Scientist: The target is a bacterial BLUF domain-containing protein, with this sequence: MHSYTDTSRLRGRAVLYRLIYAAETVGSTGASTLSLAQILGAATVNNRRDNITSAVMFHDGWCLQGIEGSRQDVDRLMRRIRDDRRLNNIRIVSDKPVAERRFPEPMGLCDDPCAMMKAIGLTNMAQITAYHADRIVELKQAA

The starting minibinder is: MSKKEKKIIKKIKEYKEAIKEIKEELKSLEKSNPDDIPIKDLMKFLKRLLKFFKKMLKELEKELQ

The two are predicted to dock like this:
């Protein structure tokens, strides 16, 4: 009997997820970086519409992006990202439920990726782990 | 010219091209409906990205000096 009132409230709630992926941009050059900027620019507009917050870091031909939102909205965005020919070798670094958003914007940009890589003790983005990704999320909050 | 220097020069050229293209995109967006919130968001992000690419270009040019 006591579940009747809670069921309607629980149906309206969305669990918040944070997904972090790493990908190689096509080439290691500015042209690849511009192509990614066009994708992320369009994603900025769509992310606000879809109640997604995110942050991105570019380092040495790699892109690292954190994405926060409902399961459905995150999954829909990731399907579009996986279909984008301008990104190669996409790897999900972590994907987990979270209690709160850590990214304040639809698309934030890391201002100093070299300093961030040094702070987490990583020289090559290809080797990033869930531990490194969690460190970046916590350091970006403090900075 | 070393292999490393050739890579840096290639990156410089590509950052210069990217910067030019972002500037052209910003100019085009300003002519459309700049009060439209999706366009404002895109312009804001592109301005931040432009600043970042200019910083990266400057650092690469110093490495050649």

All structures and binding outcomes here are computed predictions, not measurements.

The first mutant carries R48H and K55G on binder helix 2. Binder R48 forms a salt bridge with target E105 and rests against L109, while binder K55 grazes target D111 and D112. What happens?

Colleague: Computed binding is about level, so the starting design remains the incumbent. H48 keeps target L109 and hydrogen-bonds to D111, perhaps offsetting the lost salt bridge. G55 makes no lasting contact.

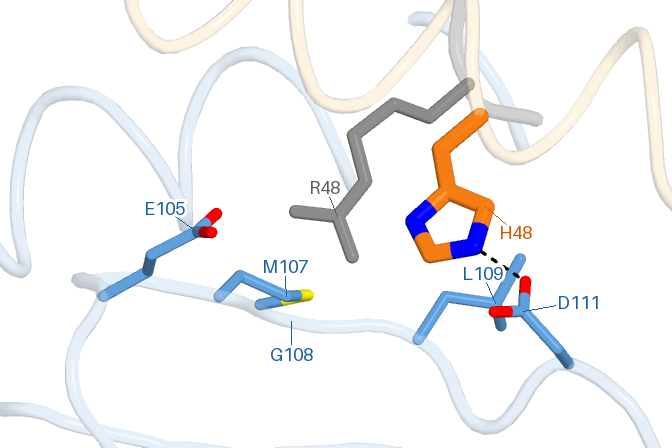
R48H near target E105, L109 and D111, with the old side chain gray, the new one orange and target residues blue. Only one of the repeated predictions is pictured each time, with dashes for its possible hydrogen bonds; the discussion ignores those that don't recur across predictions.

Scientist: What about K11R with F45V? K11, on helix 1, pairs with target D60, and F45, on helix 2, lies against target L40 and M107.

Colleague: The mutant underperforms in silico, and its position on the target is uncertain. Arginine keeps the charge, so losing the large hydrophobic ring is the likelier cause.

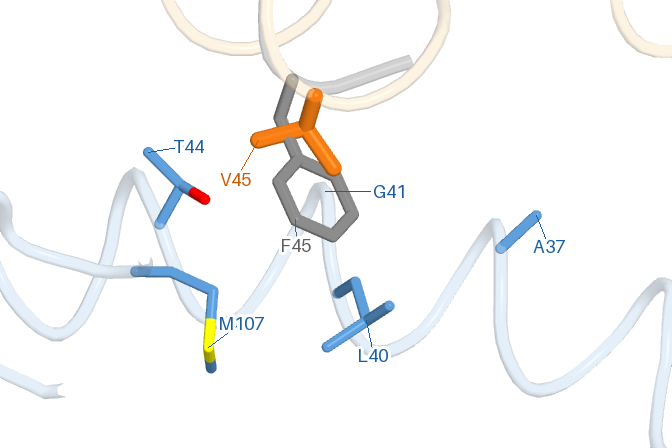
F45V beside target L40 and M107.

Scientist: And F53S with K55G? F53, on helix 2, touches target T33, and K55 skims target D111 and D112.

Colleague: The pair is predicted to be harmless, but is not kept. Neither new residue holds a contact, suggesting that this design depends little on either side chain.

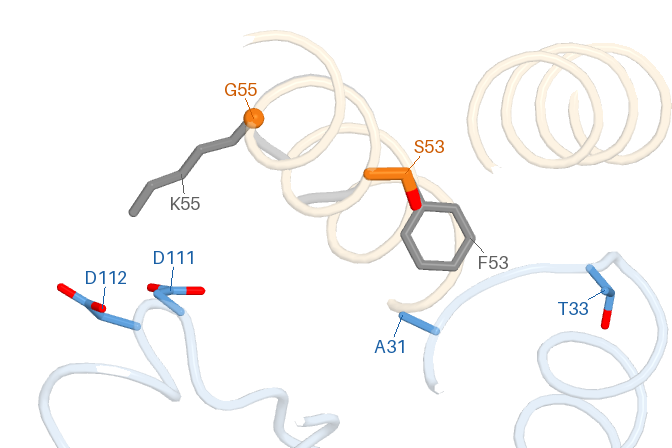
F53S and K55G near target T33, D111 and D112.

Scientist: Next is Y15L with F45Q. Y15, on helix 1, just reaches target G30, and F45 covers target L40 and M107.

Colleague: Computed binding goes down. No reliable arrangement emerges, but polar glutamine is plausibly a poor match for those greasy target side chains.

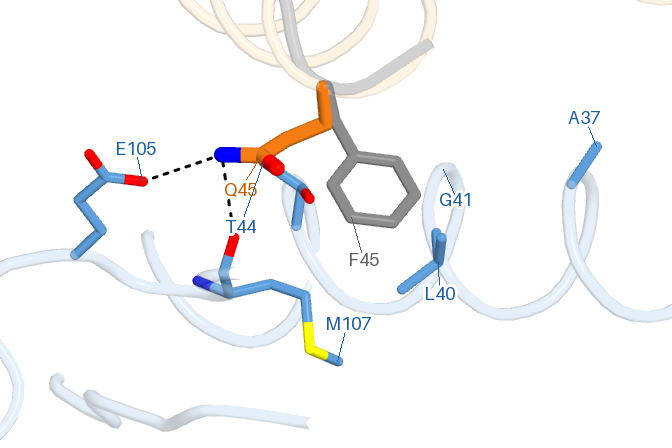
F45Q near target L40, E105 and M107.

Scientist: How do E14D and A18V fare on helix 1? E14 hydrogen-bonds to target T29 and the G30 backbone, and A18 brushes target G30 and L34.

Colleague: The predicted effect is neutral, and the incumbent stays. The shorter D14 only grazes target S28, and V18 lightly meets target T33. Those hydrogen bonds appear dispensable here, unless valine compensates.

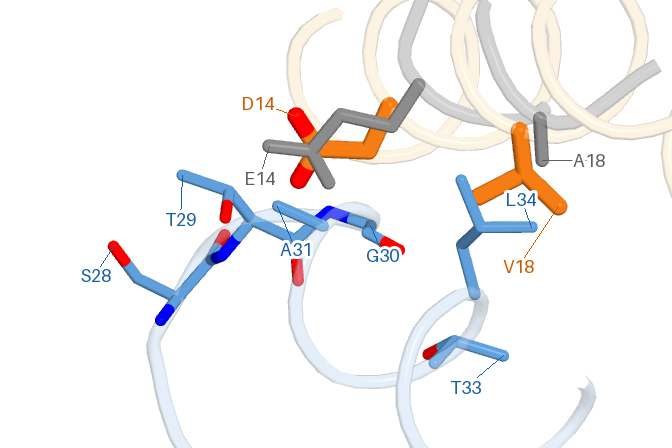
E14D and A18V near target S28, T29, G30 and T33.

Scientist: Take F52Y with K55R. F52, on helix 2, leans on target P113, and K55 sits at the fringe of target D111 and D112.

Colleague: The modelled interaction is about as strong as before, so neither is kept. Y52 retains target P113 and hydrogen-bonds to the F58 backbone. R55 bonds to the backbone of target D111 and forms a salt bridge with D112. The added contacts leave the flat result unexplained.

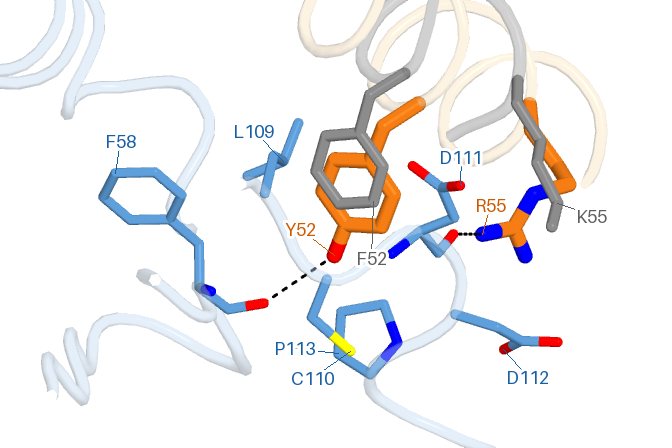
F52Y and K55R with target F58, D111, D112 and P113.

Scientist: What of A18D with F45H? A18 lies loosely by target G30 and L34, and F45 contacts target L40 and M107.

Colleague: The predicted effect is negative, with no dependable placement of the binder. Histidine may be too small and polar for the patch, and aspartate may put an unwelcome charge beside target L34.

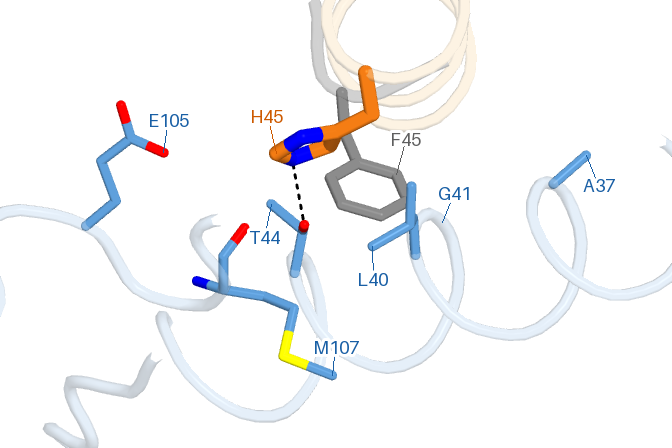
F45H among target A37, L40 and M107.

Scientist: Then Y15F with F45T, changing the light touch on target G30 and the ring against target L40 and M107?

Colleague: The modelled interaction gets weaker, and the contacts cannot be read reliably. Y15F removes only a hydroxyl, so I suspect the small threonine, though neither mutation is isolated.

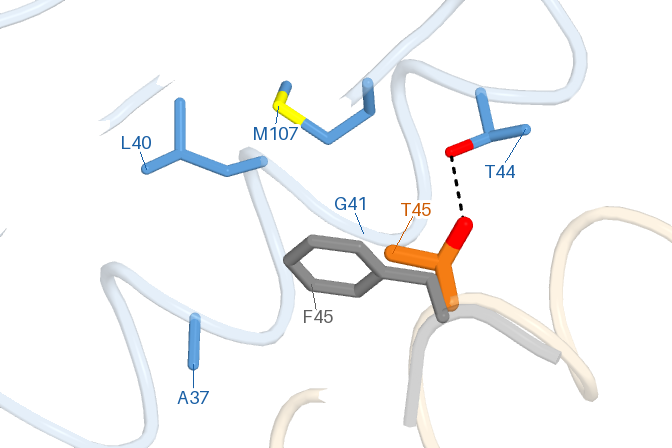
F45T facing target L40, G41 and M107.

Scientist: Now E21Q with P38N. E21, on helix 1, rests on target L34, and P38, early in helix 2, meets target V45.

Colleague: This mutant outperforms in silico and becomes the incumbent. Q21 and N38 touch the same target residues, so contacts don't explain the gain. Removing a charge beside leucine might help, as might replacing a rigid proline.

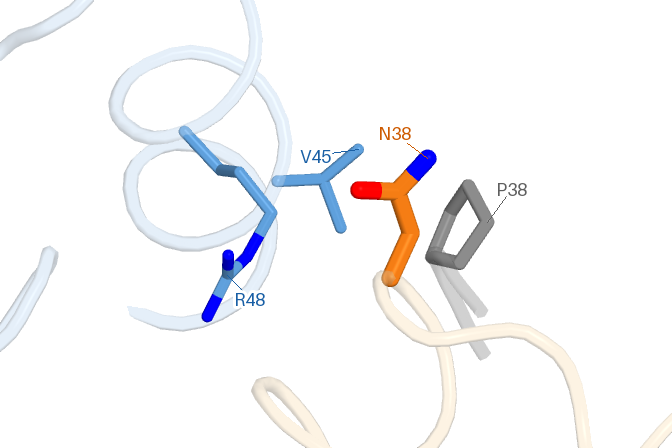
P38N next to target V45 and R48.

Scientist: On that background, what do K44R and F45Y do? K44, on helix 2, forms a salt bridge with target E105, and F45 now touches target L40, V56 and M107.

Colleague: Computed binding goes down sharply, leaving no trustworthy arrangement. Tyrosine's hydroxyl, the bulkier arginine or both may fit poorly among the present neighbors.

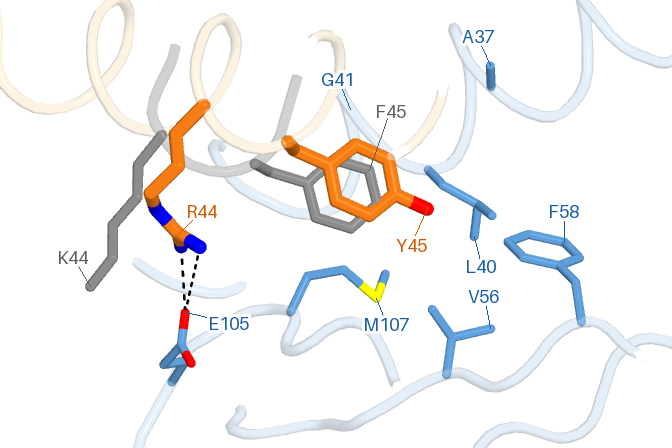
F45Y and K44R near target L40, V56, E105 and M107.

Scientist: And N38K with F45V? N38 lies on target V45, and F45 on that same hydrophobic patch.

Colleague: The pair is predicted to be very harmful, and the binder finds no clear seat. Valine again probably leaves the patch underfilled, and lysine may be repelled by nearby target R48.

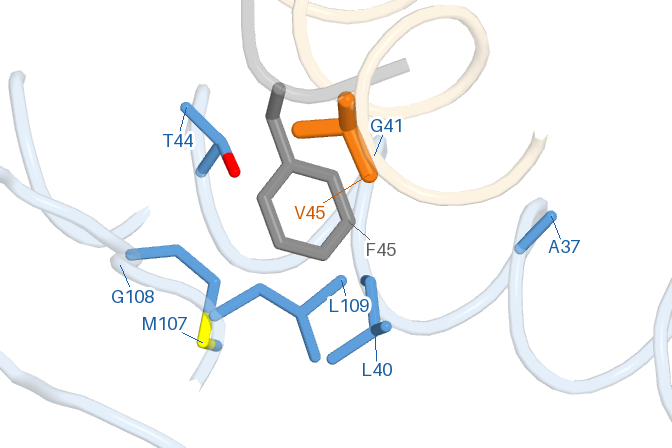
F45V with target L40, M107 and L109.

Scientist: What about F45Y with R48S? F45 contacts target L40, V56 and M107. Binder R48 pairs with target E105, and both touches L109 and hydrogen-bonds to its backbone.

Colleague: The modelled interaction gets much stronger, making this the incumbent. Y45 hydrogen-bonds to the backbone of target A37 and nestles among A37, G41, M107 and L109. S48 still touches target L109. Elsewhere, binder I22, E25 and D41 pick up target L34, Q38 and P106, respectively. Since tyrosine fares badly alongside K44R with binder R48 present, the small serine may give it room to settle.

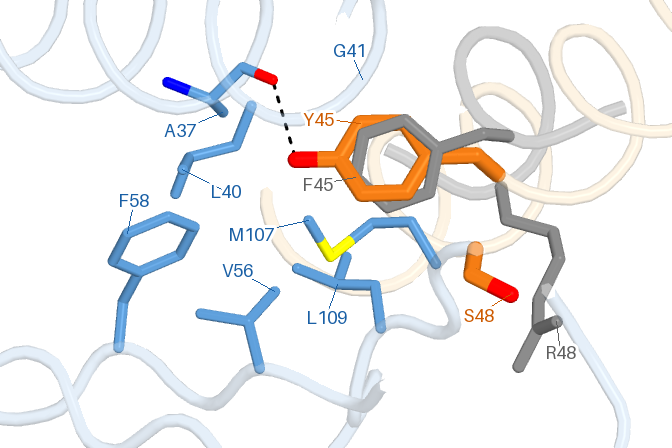
F45Y and R48S among target A37, G41, M107 and L109.

Scientist: Next come E14L and D41H. E14 hydrogen-bonds to the backbone of target G30. D41, on helix 2, forms a salt bridge with target R48 and touches P106.

Colleague: The predicted effect is strongly negative, and the binding geometry is unresolved. Leucine's side chain cannot hydrogen-bond, and histidine lacks the negative charge that suits arginine, so either loss could matter.

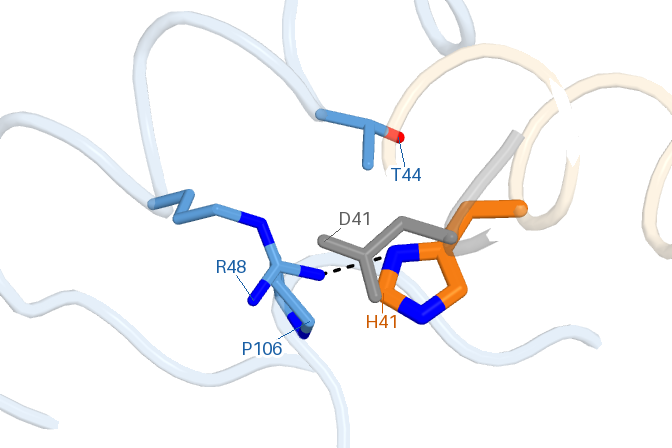
D41H beside target T44, R48 and P106.

Scientist: How about K44Y with F53M? K44 pairs with target E105, and F53 spans target T33 and L34.

Colleague: It underperforms in silico. Y44 offers target E105 a hydrogen bond in place of a salt bridge, and M53 keeps only target T33. Binder I22 loses target L34, while binder E25 and Y45 lose their hydrogen bonds, suggesting a wider loosening.

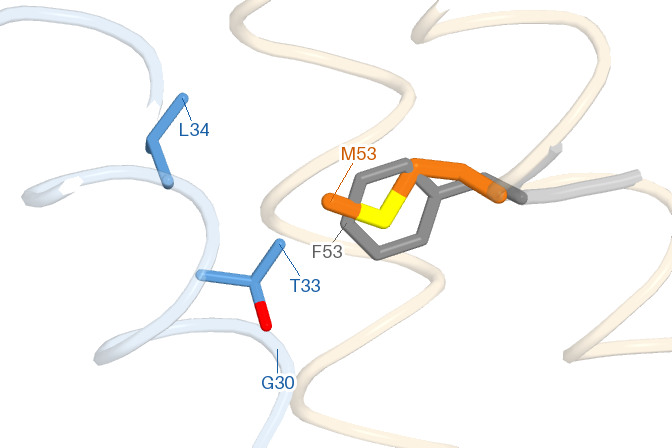
F53M near target G30, T33 and L34.

Scientist: Consider L46Y with K55R. L46, on helix 2, has no persistent target contact, and K55 now forms salt bridges with target D111 and D112.

Colleague: Computed binding goes up, and both mutations are carried forward. Y46 reaches target Q38, while R55 keeps both salt bridges and adds a hydrogen bond to the backbone of target D111. Binder D41 and F53 gain target T44 and G30, though binder E25 and L42 lose target Q38 and G41. K55R brings no gain in its earlier pairing, so the benefit may come from Y46 or depend on the new background.

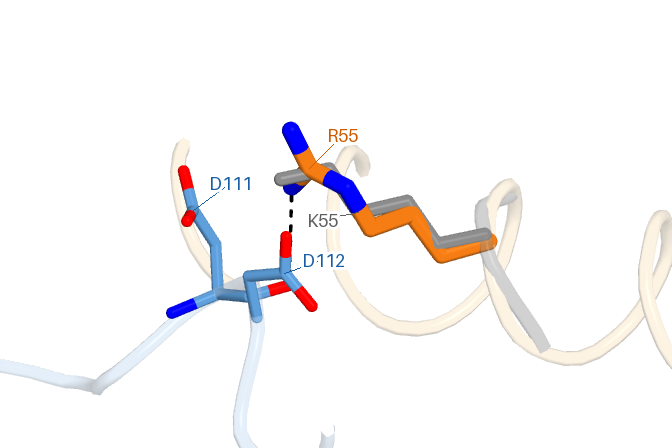
K55R alongside target D111 and D112.

Scientist: What follows from I22Y with D41Y? I22, on helix 1, sits against target L34. D41 touches target T44 and P106 and pairs with target R48.

Colleague: The modelled interaction gets weaker. Y22 only skims target T33, L34 and A37. Y41 lies against target R48, E105 and P106 without a salt bridge, and binder E14 loses its hydrogen bond. Added bulk seems a poor substitute for charge pairing and a snug fit.

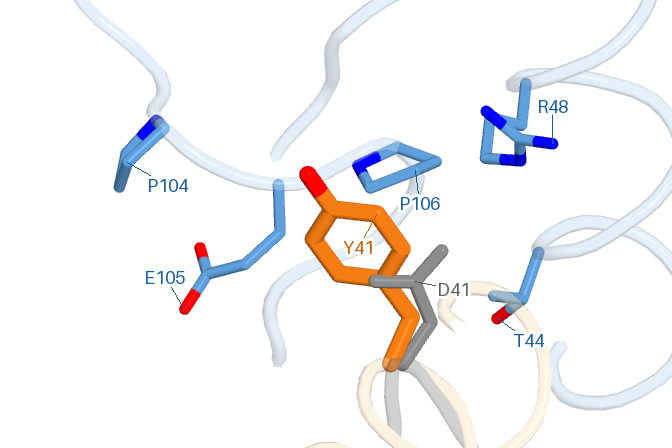
D41Y near target R48, E105 and P106.

Scientist: And L49F with R55Q? L49, on helix 2, contacts target A37 and L109, and R55 engages target D111 and D112.

Colleague: This mutant underperforms badly in silico. F49 adds target T33 and F58, but Q55 lets go of the acidic pair, and binder Y45 loses target L109. Binder E14 and F53 also lose their contacts with target G30. Glycine at 55 is tolerated in the starting design, so either the charge matters more now or the larger F49 disturbs the fit.

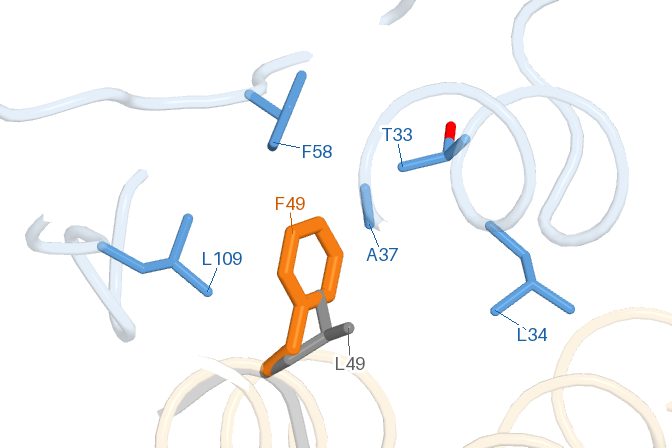
L49F among target T33, A37, F58 and L109.

Scientist: What about Y46H with L49M? Y46 rests on target Q38, and L49 on target A37 and L109.

Colleague: Computed binding hardly moves, and the incumbent stands. Flexible M49 preserves both of leucine's contacts. H46 has no stable partner, but binder E25 regains its hydrogen bond to target Q38, possibly compensating.

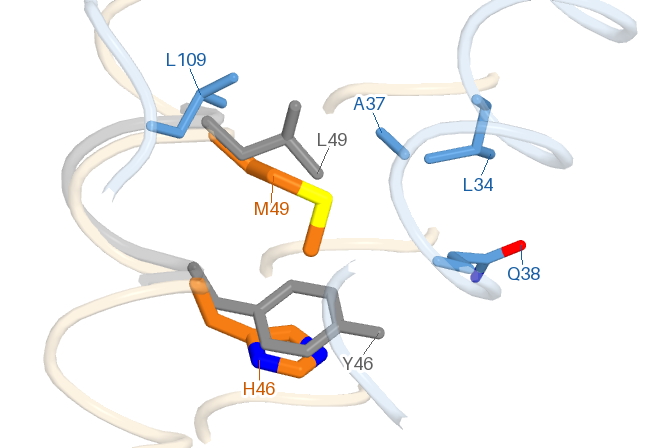
L49M and Y46H near target A37, Q38 and L109.

Scientist: Which design is best overall?

Colleague: The one carrying E21Q, P38N, F45Y, L46Y, R48S and K55R, which far outperforms the start in silico and has a confidently predicted interface. Its sequence is: MSKKEKKIIKKIKEYKEAIKQIKEELKSLEKSNPDDINIKDLMKYYKSLLKFFKRMLKELEKELQ

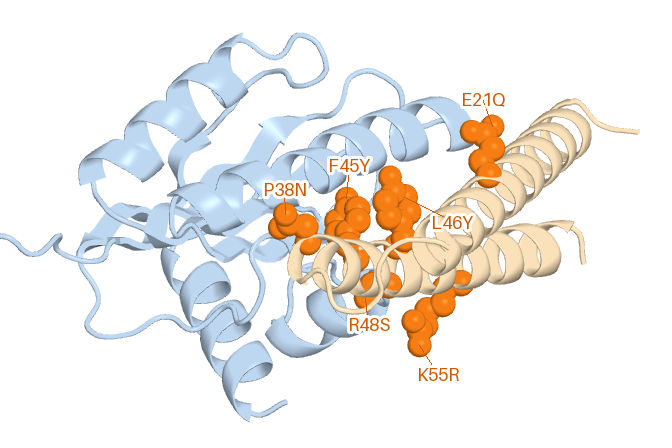
The final complex, with the target pale blue, the binder pale orange and side chains that differ from the start as orange spheres.

Scientist: So what does this target want from a binder?

Colleague: The predictions favor an interface carried mainly by helix 2, with a large aromatic ring at binder position 45 against the target's hydrophobic patch around M107. Tyrosine does best there when paired with serine at 48, but poorly with arginines at 44 and 48. Leucine or methionine at binder 49 suits target A37 and L109.

Around that core, they favor complementary charges: binder D41 for target R48, binder K44 for target E105, and binder R55 for target D111 and D112. Binder Q21, I22 and F53 cover target L34, and binder Y46 meets target Q38, though it appears replaceable.

They disfavor valine, threonine, glutamine or histidine at 45 and, in the improved designs, mutants that remove those charges or put bulky rings at 22 or 49. Because the mutations come in pairs, each single-position preference remains an inference.